# Side-chain chemistry of a minibinder against a (2Fe-2S)-binding protein

This site on a (2Fe-2S)-binding protein from Bacteroidota sets leucines among charged side chains and polar loops. A binder has to cover the nonpolar surface while leaving the neighboring polar groups with partners or access to water.

Target sequence: MENNKIDRSEFMKQVGISFGAILLMNCLQACDSGGEVPDPNPGGNSGKVDFVLDLNNATYAVLKNKGGNVVVKPQNIIVARTNTDTFIAVSAICTHQASTINYRAASNDFLCPNHLSEFTADGTVQKGPATTPLKKYLVSVDVTNNTVRIFE

Starting binder sequence: SSEEEFEAWLPEMTKMFLDRVKSPKKRRLIREASRLIKERFEELKKKGITEKQRTELRSEFIKPFIAIENMP

The two are predicted to dock like this:
Amino acid sequence: MENNKIDRSEFMKQVGISFGAILLMNCLQACDSGGEVPDPNPGGNSGKVDFVLDLNNATYAVLKNKGGNVVVKPQNIIVARTNTDTFIAVSAICTHQASTINYRAASNDFLCPNHLSEFTADGTVQKGPATTPLKKYLVSVDVTNNTVRIFE
Amino acid sequence: SSEEEFEAWLPEMTKMFLDRVKSPKKRRLIREASRLIKERFEELKKKGITEKQRTELRSEFIKPFIAIENMP
Repeated sequence: MENNKIDRSEFMKQVGISFGAILLMNCLQACDSGGEVPDPNPGGNSGKVDFVLDLNNATYAVLKNKGGNVVVKPQNIIVARTNTDTFIAVSAICTHQASTINYRAASNDFLCPNHLSEFTADGTVQKGPATTPLKKYLVSVDVTNNTVRIFE
Repeated sequence: SSEEEFEAWLPEMTKMFLDRVKSPKKRRLIREASRLIKERFEELKKKGITEKQRTELRSEFIKPFIAIENMP
């Protein structure tokens, strides 16, 4: 008999994902359960993206870690710290059917959960069904103040 | 249609991660995650989930696979 079963406690420990979150999906609303963060520039830019993430803020502190990432609302931009300690920022909205994308740190690319389109770190389509690239944003890091500026 | 889409999606997503991962431990964890997700979806399906909820489940269910891939 193949030993393909893993104790639930050991599974959650090894993957770092709350098993309770998977079991509680029946309580989810369709929006905002995926790590959305507040607008870092309330009051708005009128048409041009330019904002700063303060990594000392608990909301953005995940970006202090390699592989850390957040989706910034309402701009719908995913910002990630790569395993080589660089920052990337692209539109978080899959160009196929507008699902929110996920960052994969191991391959330094983006994966749409809906139909499994893939995009490179630069937003180029790596695998369909999506055919249009994600918009890439400029990133400027201030190591002294521990901030990341996202702009176009 | 959308329940059948999820049932086809899960094996496809599982295969995508298995094709990228060589570690026997990670491959075992991916297969176990896939099994648990299938069981959870069957439970939710009995409760009657909306199409919007099914789409959001894909976003949540893909996260364990990404986490397994990122393990040391």

All structures and binding effects here are computed, not measured.

At the start, binder helices 1 and 3 lie against target R104, L111, L116 and nearby loops, while helix 2 meets target F11, F19 and L23. Each round mutates the template, the best design so far, and is compared with it. Target residues are labeled as such, and all others are the binder's.

## Helix 1 and the target's strands and loops

Round 1 tests R20→E, and computed binding holds about level. R20 rests against target R104, despite their shared positive charge, and hydrogen-bonds to target S107. Glutamate forms a salt bridge with that arginine but approaches the negative target E118, and the shifted pose costs N70 its hydrogen bond to target A106. These effects may cancel.

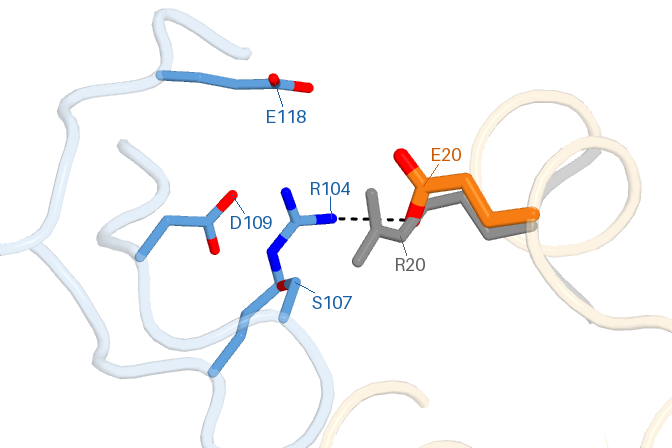
R20→E near target R104, S107 and E118, with the old side chain gray, the new one orange and target residues blue. Each close-up shows one of several predicted models, with close polar atoms joined by dashes; the text goes by what most predictions agree on, which may be fewer bonds.

With W9→V + M16→I in round 2, computed binding is essentially unchanged. Both positions still touch target L116, but position 9 loses its hydrogen bond to the target P113 backbone and position 16 leaves target L111. New contacts with target F11 and N26 may compensate.

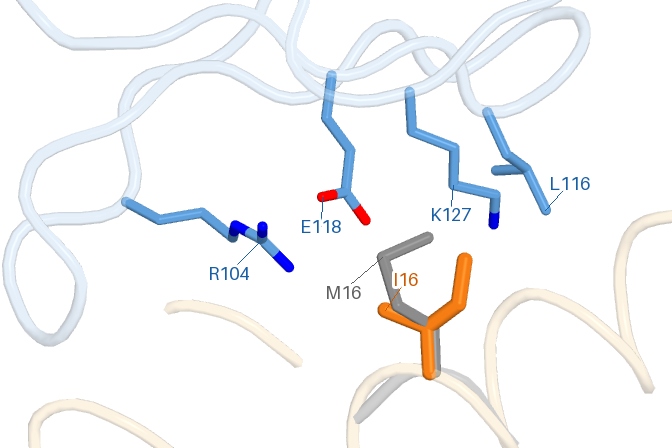
M16→I near target R104, L116 and E118, with the old binder laid onto the new pose.

Round 3 combines R20→W + R58→L, and computed binding goes down sharply. The arginines hydrogen-bond to target S107 and N114, respectively, whereas the variant has no reliable placement. Losing those polar links is a plausible cause, though neither mutation is tested alone.

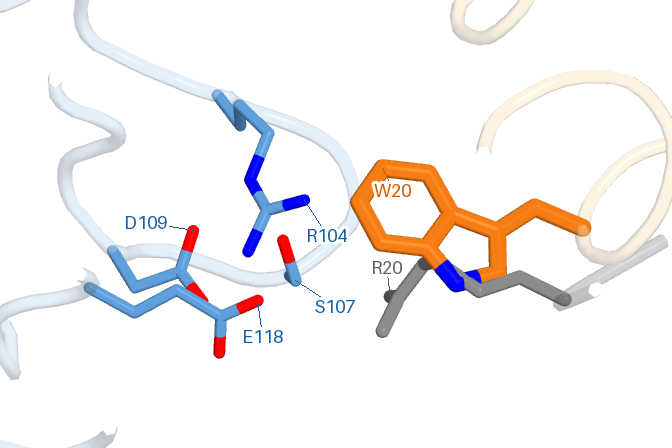
R20→W beside target R104, S107, D109 and E118.

## Along helices 2 and 3

In round 4, K63→D sends computed binding far down. K63 only grazes target S33 and N102, so its contacts do not explain so large an effect, and the variant's pose is too uncertain to interpret.

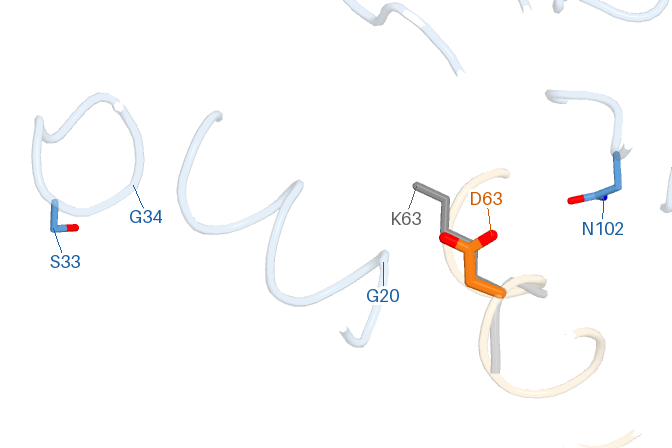
K63→D near target S33, G34 and N102.

Round 5 pairs R31→V + I68→Y, and computed binding drops steeply. R31 has no lasting target contact, and I68 just brushes target V15. The variant finds no dependable pose, possibly because valine weakens helix 2 or tyrosine is too bulky.

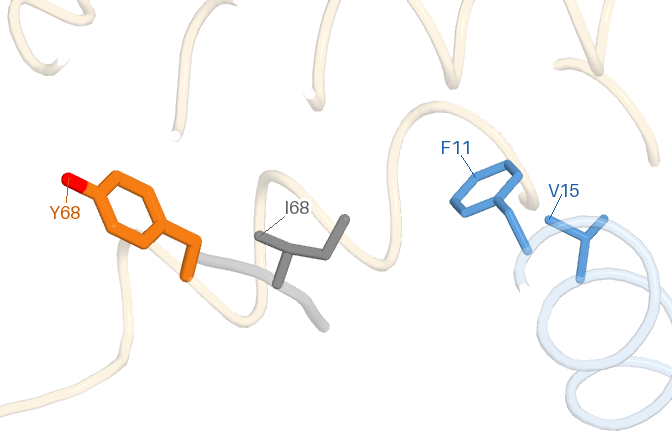
I68→Y beside target F11 and V15.

After L29→H in round 6, computed binding is much lower. L29 lightly touches target F11, and the histidine variant cannot be placed with confidence. A polar ring may suit this nonpolar neighbor less well than leucine does.

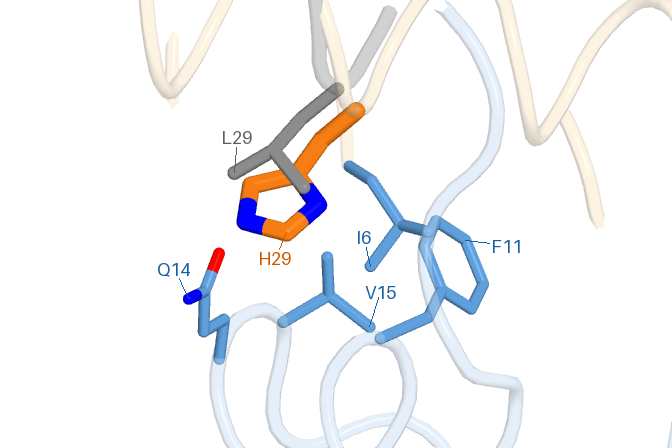
L29→H near target F11, Q14 and V15, with the variant laid onto the template's pose.

Round 7 brings E12→F + I62→W, and computed binding goes down by a wide margin. In the template, E12 lies against target L116 and I62 against target L111 and P113. Large rings could crowd this patch, but no trustworthy pose shows whether either does.

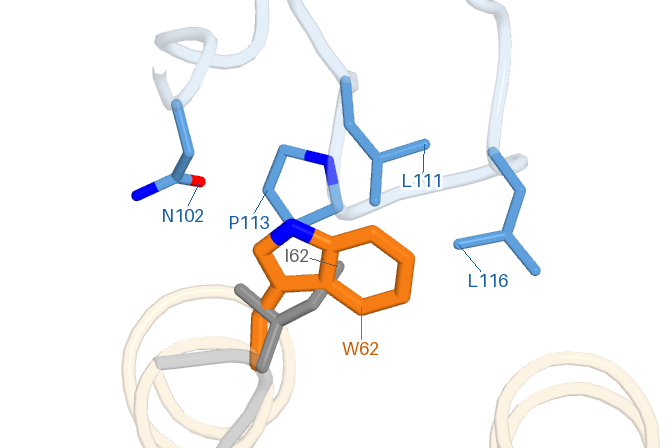
I62→W near target L111, P113 and L116, overlaid on the template's pose.

E60→A + E69→R, in round 8, takes computed binding down heavily. E60 has no regular partner, while E69 rests on target A106. The pair makes the binder more positive, which might be unfavorable near target R104, although the variant's position is unresolved.

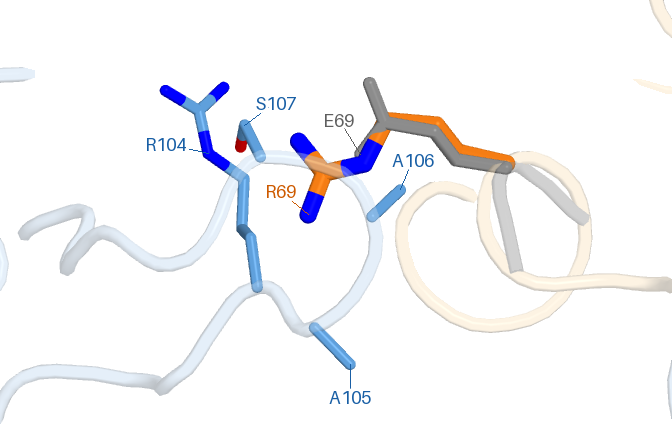
E69→R near target R104 and A106, overlaid on the template's pose.

Round 9 tries M16→L + R40→D, with little change in computed binding. L16 preserves methionine's contacts with target L111 and L116. Position 40 trades target L23 for a salt bridge to target R8, packing along target F19 to A21 and a hydrogen bond to the target A21 backbone. The richer contacts of this shifted pose bring no predicted advantage.

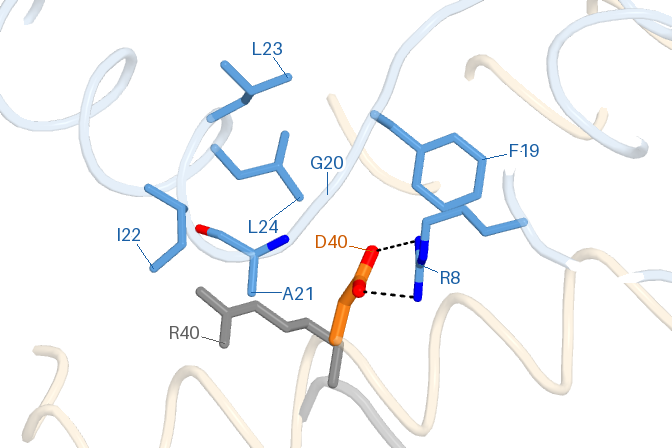
R40→D among target R8, F19, A21 and L23.

With K63→Y in round 10, computed binding falls far below the template's. Lysine's faint contacts with target S33 and N102 give way to an ill-defined pose. Since both aspartate and tyrosine fare poorly, positive charge or flexibility may matter here.

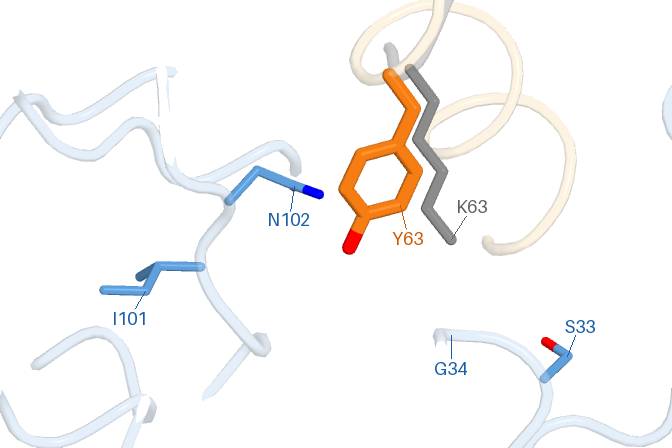
K63→Y near target S33, I101 and N102, overlaid on the template's pose.

Round 11 introduces I66→V + E69→P, and computed binding goes down markedly. I66 packs against target N102 and R104, and E69 against target A106, but the variant has no settled placement. Valine shortens the reach and proline can disrupt a helix, so either could loosen this segment.

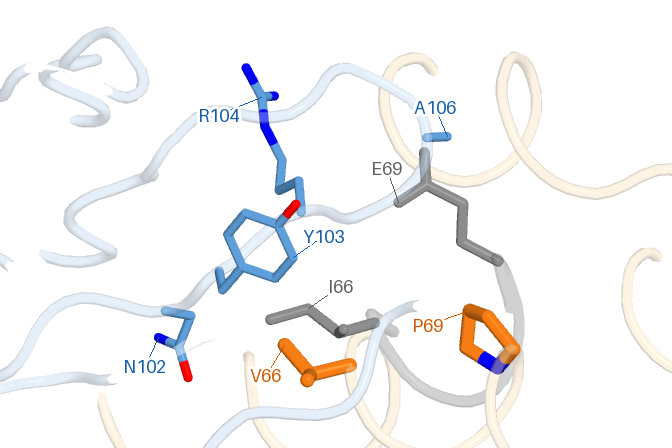
I66→V + E69→P beside target N102, R104 and A106.

## The leucine patch and the interface rim

Round 12 combines F17→Y + F61→L, and computed binding goes up, making this the template. Y17 touches target R104 and L111 more lightly than F17 does, while the previously unengaged position 61 now skims target I22. As the pose shifts, I62 gains target N102, I68 gains target F11 and L36 loses target F19. The benefit may come from this resettling and cannot be assigned to either mutation.

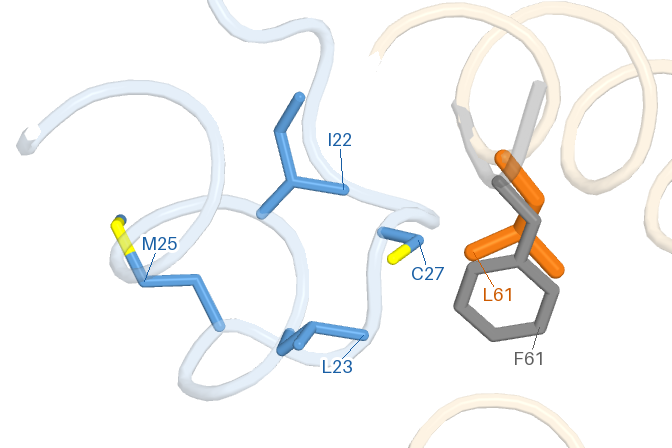
F61→L near target I22, L23, M25 and C27.

Under M13→F + L29→Y in round 13, computed binding goes down. Position 13 keeps target L116 but loses target L111. Position 29 retains target F11 and Q14, exchanges target V15 for target I6 and hydrogen-bonds to target E10. Salt bridges appear elsewhere, yet M16 leaves target L116 and I68 leaves target F11, so lost nonpolar packing may outweigh the gains.

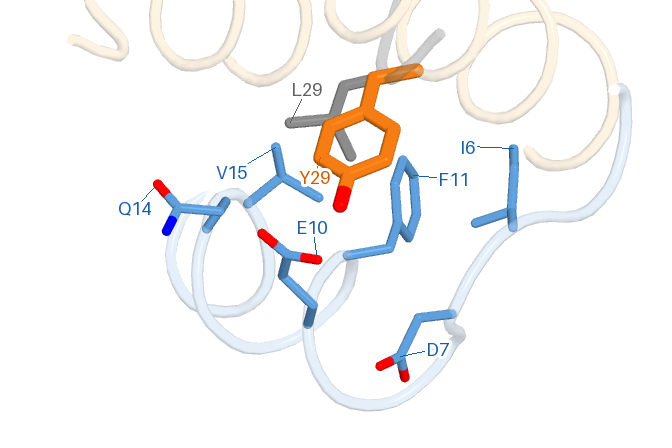
L29→Y among target I6, E10, F11 and Q14.

K22→S, in round 14, leaves computed binding about where it is. Neither side chain makes persistent target contact from this loop, and the template keeps lysine.

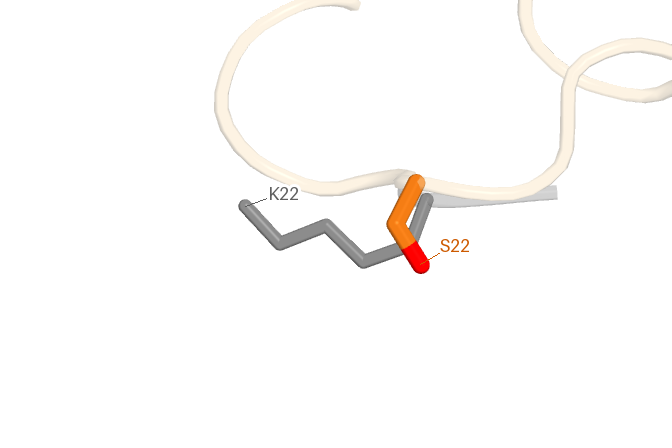
K22→S, with no target residue close enough to draw.

Round 15 tests A33→K + P64→A, and computed binding rises, so both are carried forward. A33 sits against target F11 and P64 grazes target F19, but the variant adopts a different pose in which neither position steadily meets the target. Contacts do not explain the gain. Replacing proline may stabilize helix 3, though that mutation is not isolated.

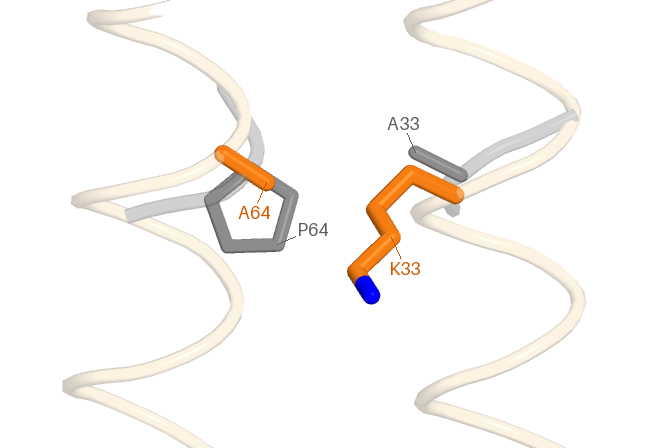
A33→K + P64→A, with the old binder laid onto the new pose and no target residue near enough to draw.

With M13→L in round 16, computed binding goes up, and the variant becomes the template. Methionine touches target L111 and L116, whereas leucine, in a shifted pose, touches only the latter. F13 shows the same contact pattern, so the advantage may lie in leucine's compact shape.

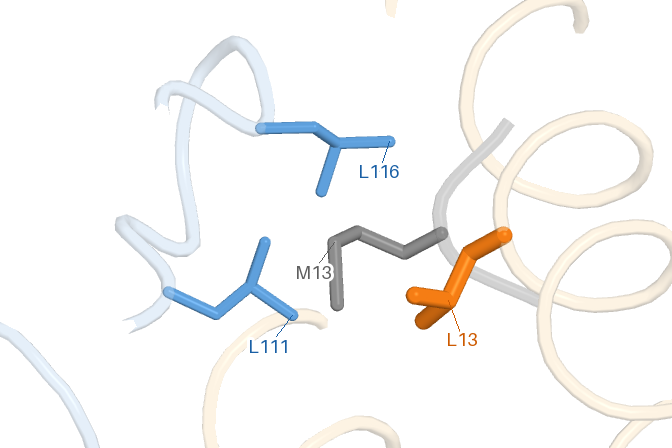
M13→L beside target L111 and L116.

## Flanking positions on the helices

Round 17 pairs Y17→Q + E60→L, and computed binding goes down. Position 17 keeps a faint contact with target R104 but loses target L111. Unlike E60, L60 brushes target M12, V15 and F19, and further contacts form as the binder moves. Either that movement or the missing aromatic ring could be responsible.

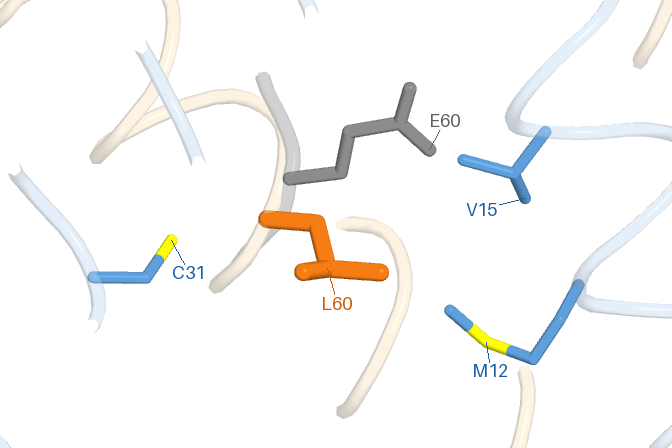
E60→L near target M12, V15 and C31, with the old binder laid onto the new pose.

In round 18, E56→Q + E69→I drives computed binding far down. E56 has no stable target contact, E69 lies against target A106, and the variant's pose is unreliable. Every replacement of E69 accompanies a large loss, which suggests that glutamate matters, although each comes with a second mutation.

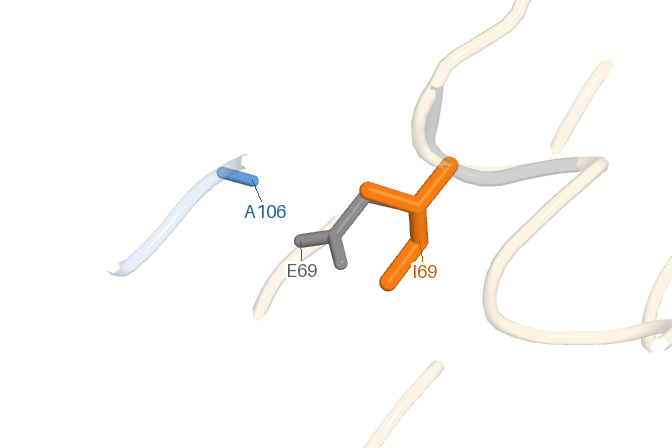
E69→I beside target A106, overlaid on the template's pose.

Round 19 makes I37→L, and computed binding stays roughly the same. The pose shifts, but neither isomer holds a contact with the target, and the template keeps I37.

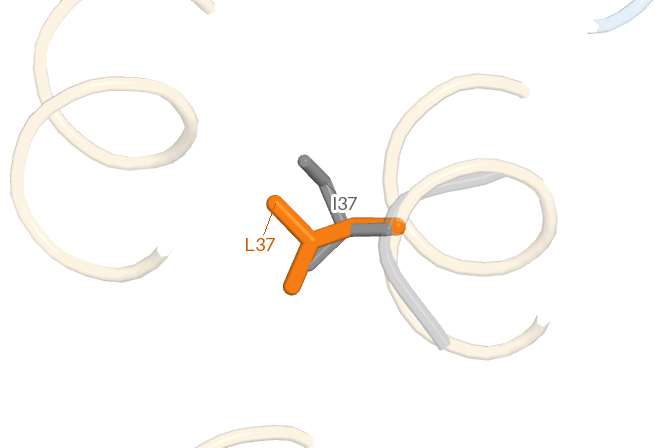
I37→L, with the old binder laid onto the new pose and no target residue near enough to draw.

## The whole interface

The best design is the round 16 template, carrying M13→L + F17→Y + A33→K + F61→L + P64→A. Its computed binding is far above the start's, and its interface is predicted with confidence.

Final binder sequence: SSEEEFEAWLPELTKMYLDRVKSPKKRRLIREKSRLIKERFEELKKKGITEKQRTELRSELIKAFIAIENMP

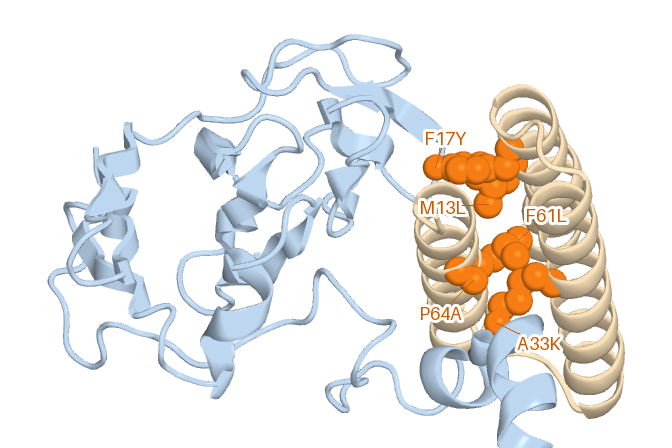
The final complex, with the target pale blue, the binder pale orange and side chains that differ from the start as orange spheres.

The predictions favor largely nonpolar cover for target L111 and L116, supplied by W9, E12, L13, M16 and I62. Leucine is preferred at position 13, while variants with valine at 9 and isoleucine or leucine at 16 hold level. Around this patch, hydrogen-bond donors W9, R20 and R58 reach target P113, S107 and N114, respectively. I66 packs against target R104, E69 against target A106 and L29 against target Q14.

The predictions also favor keeping leucine at 29, lysine at 63 and probably glutamate at 69, with Y17 + L61 and K33 + A64 supported only as pairs. They argue against large rings at 12 and 62 together, against replacing both R20 and R58 with hydrophobic residues, and tentatively against proline in helix 3. Extra salt bridges are a poor guide at this site, since the variants that gain them show no rise in computed binding.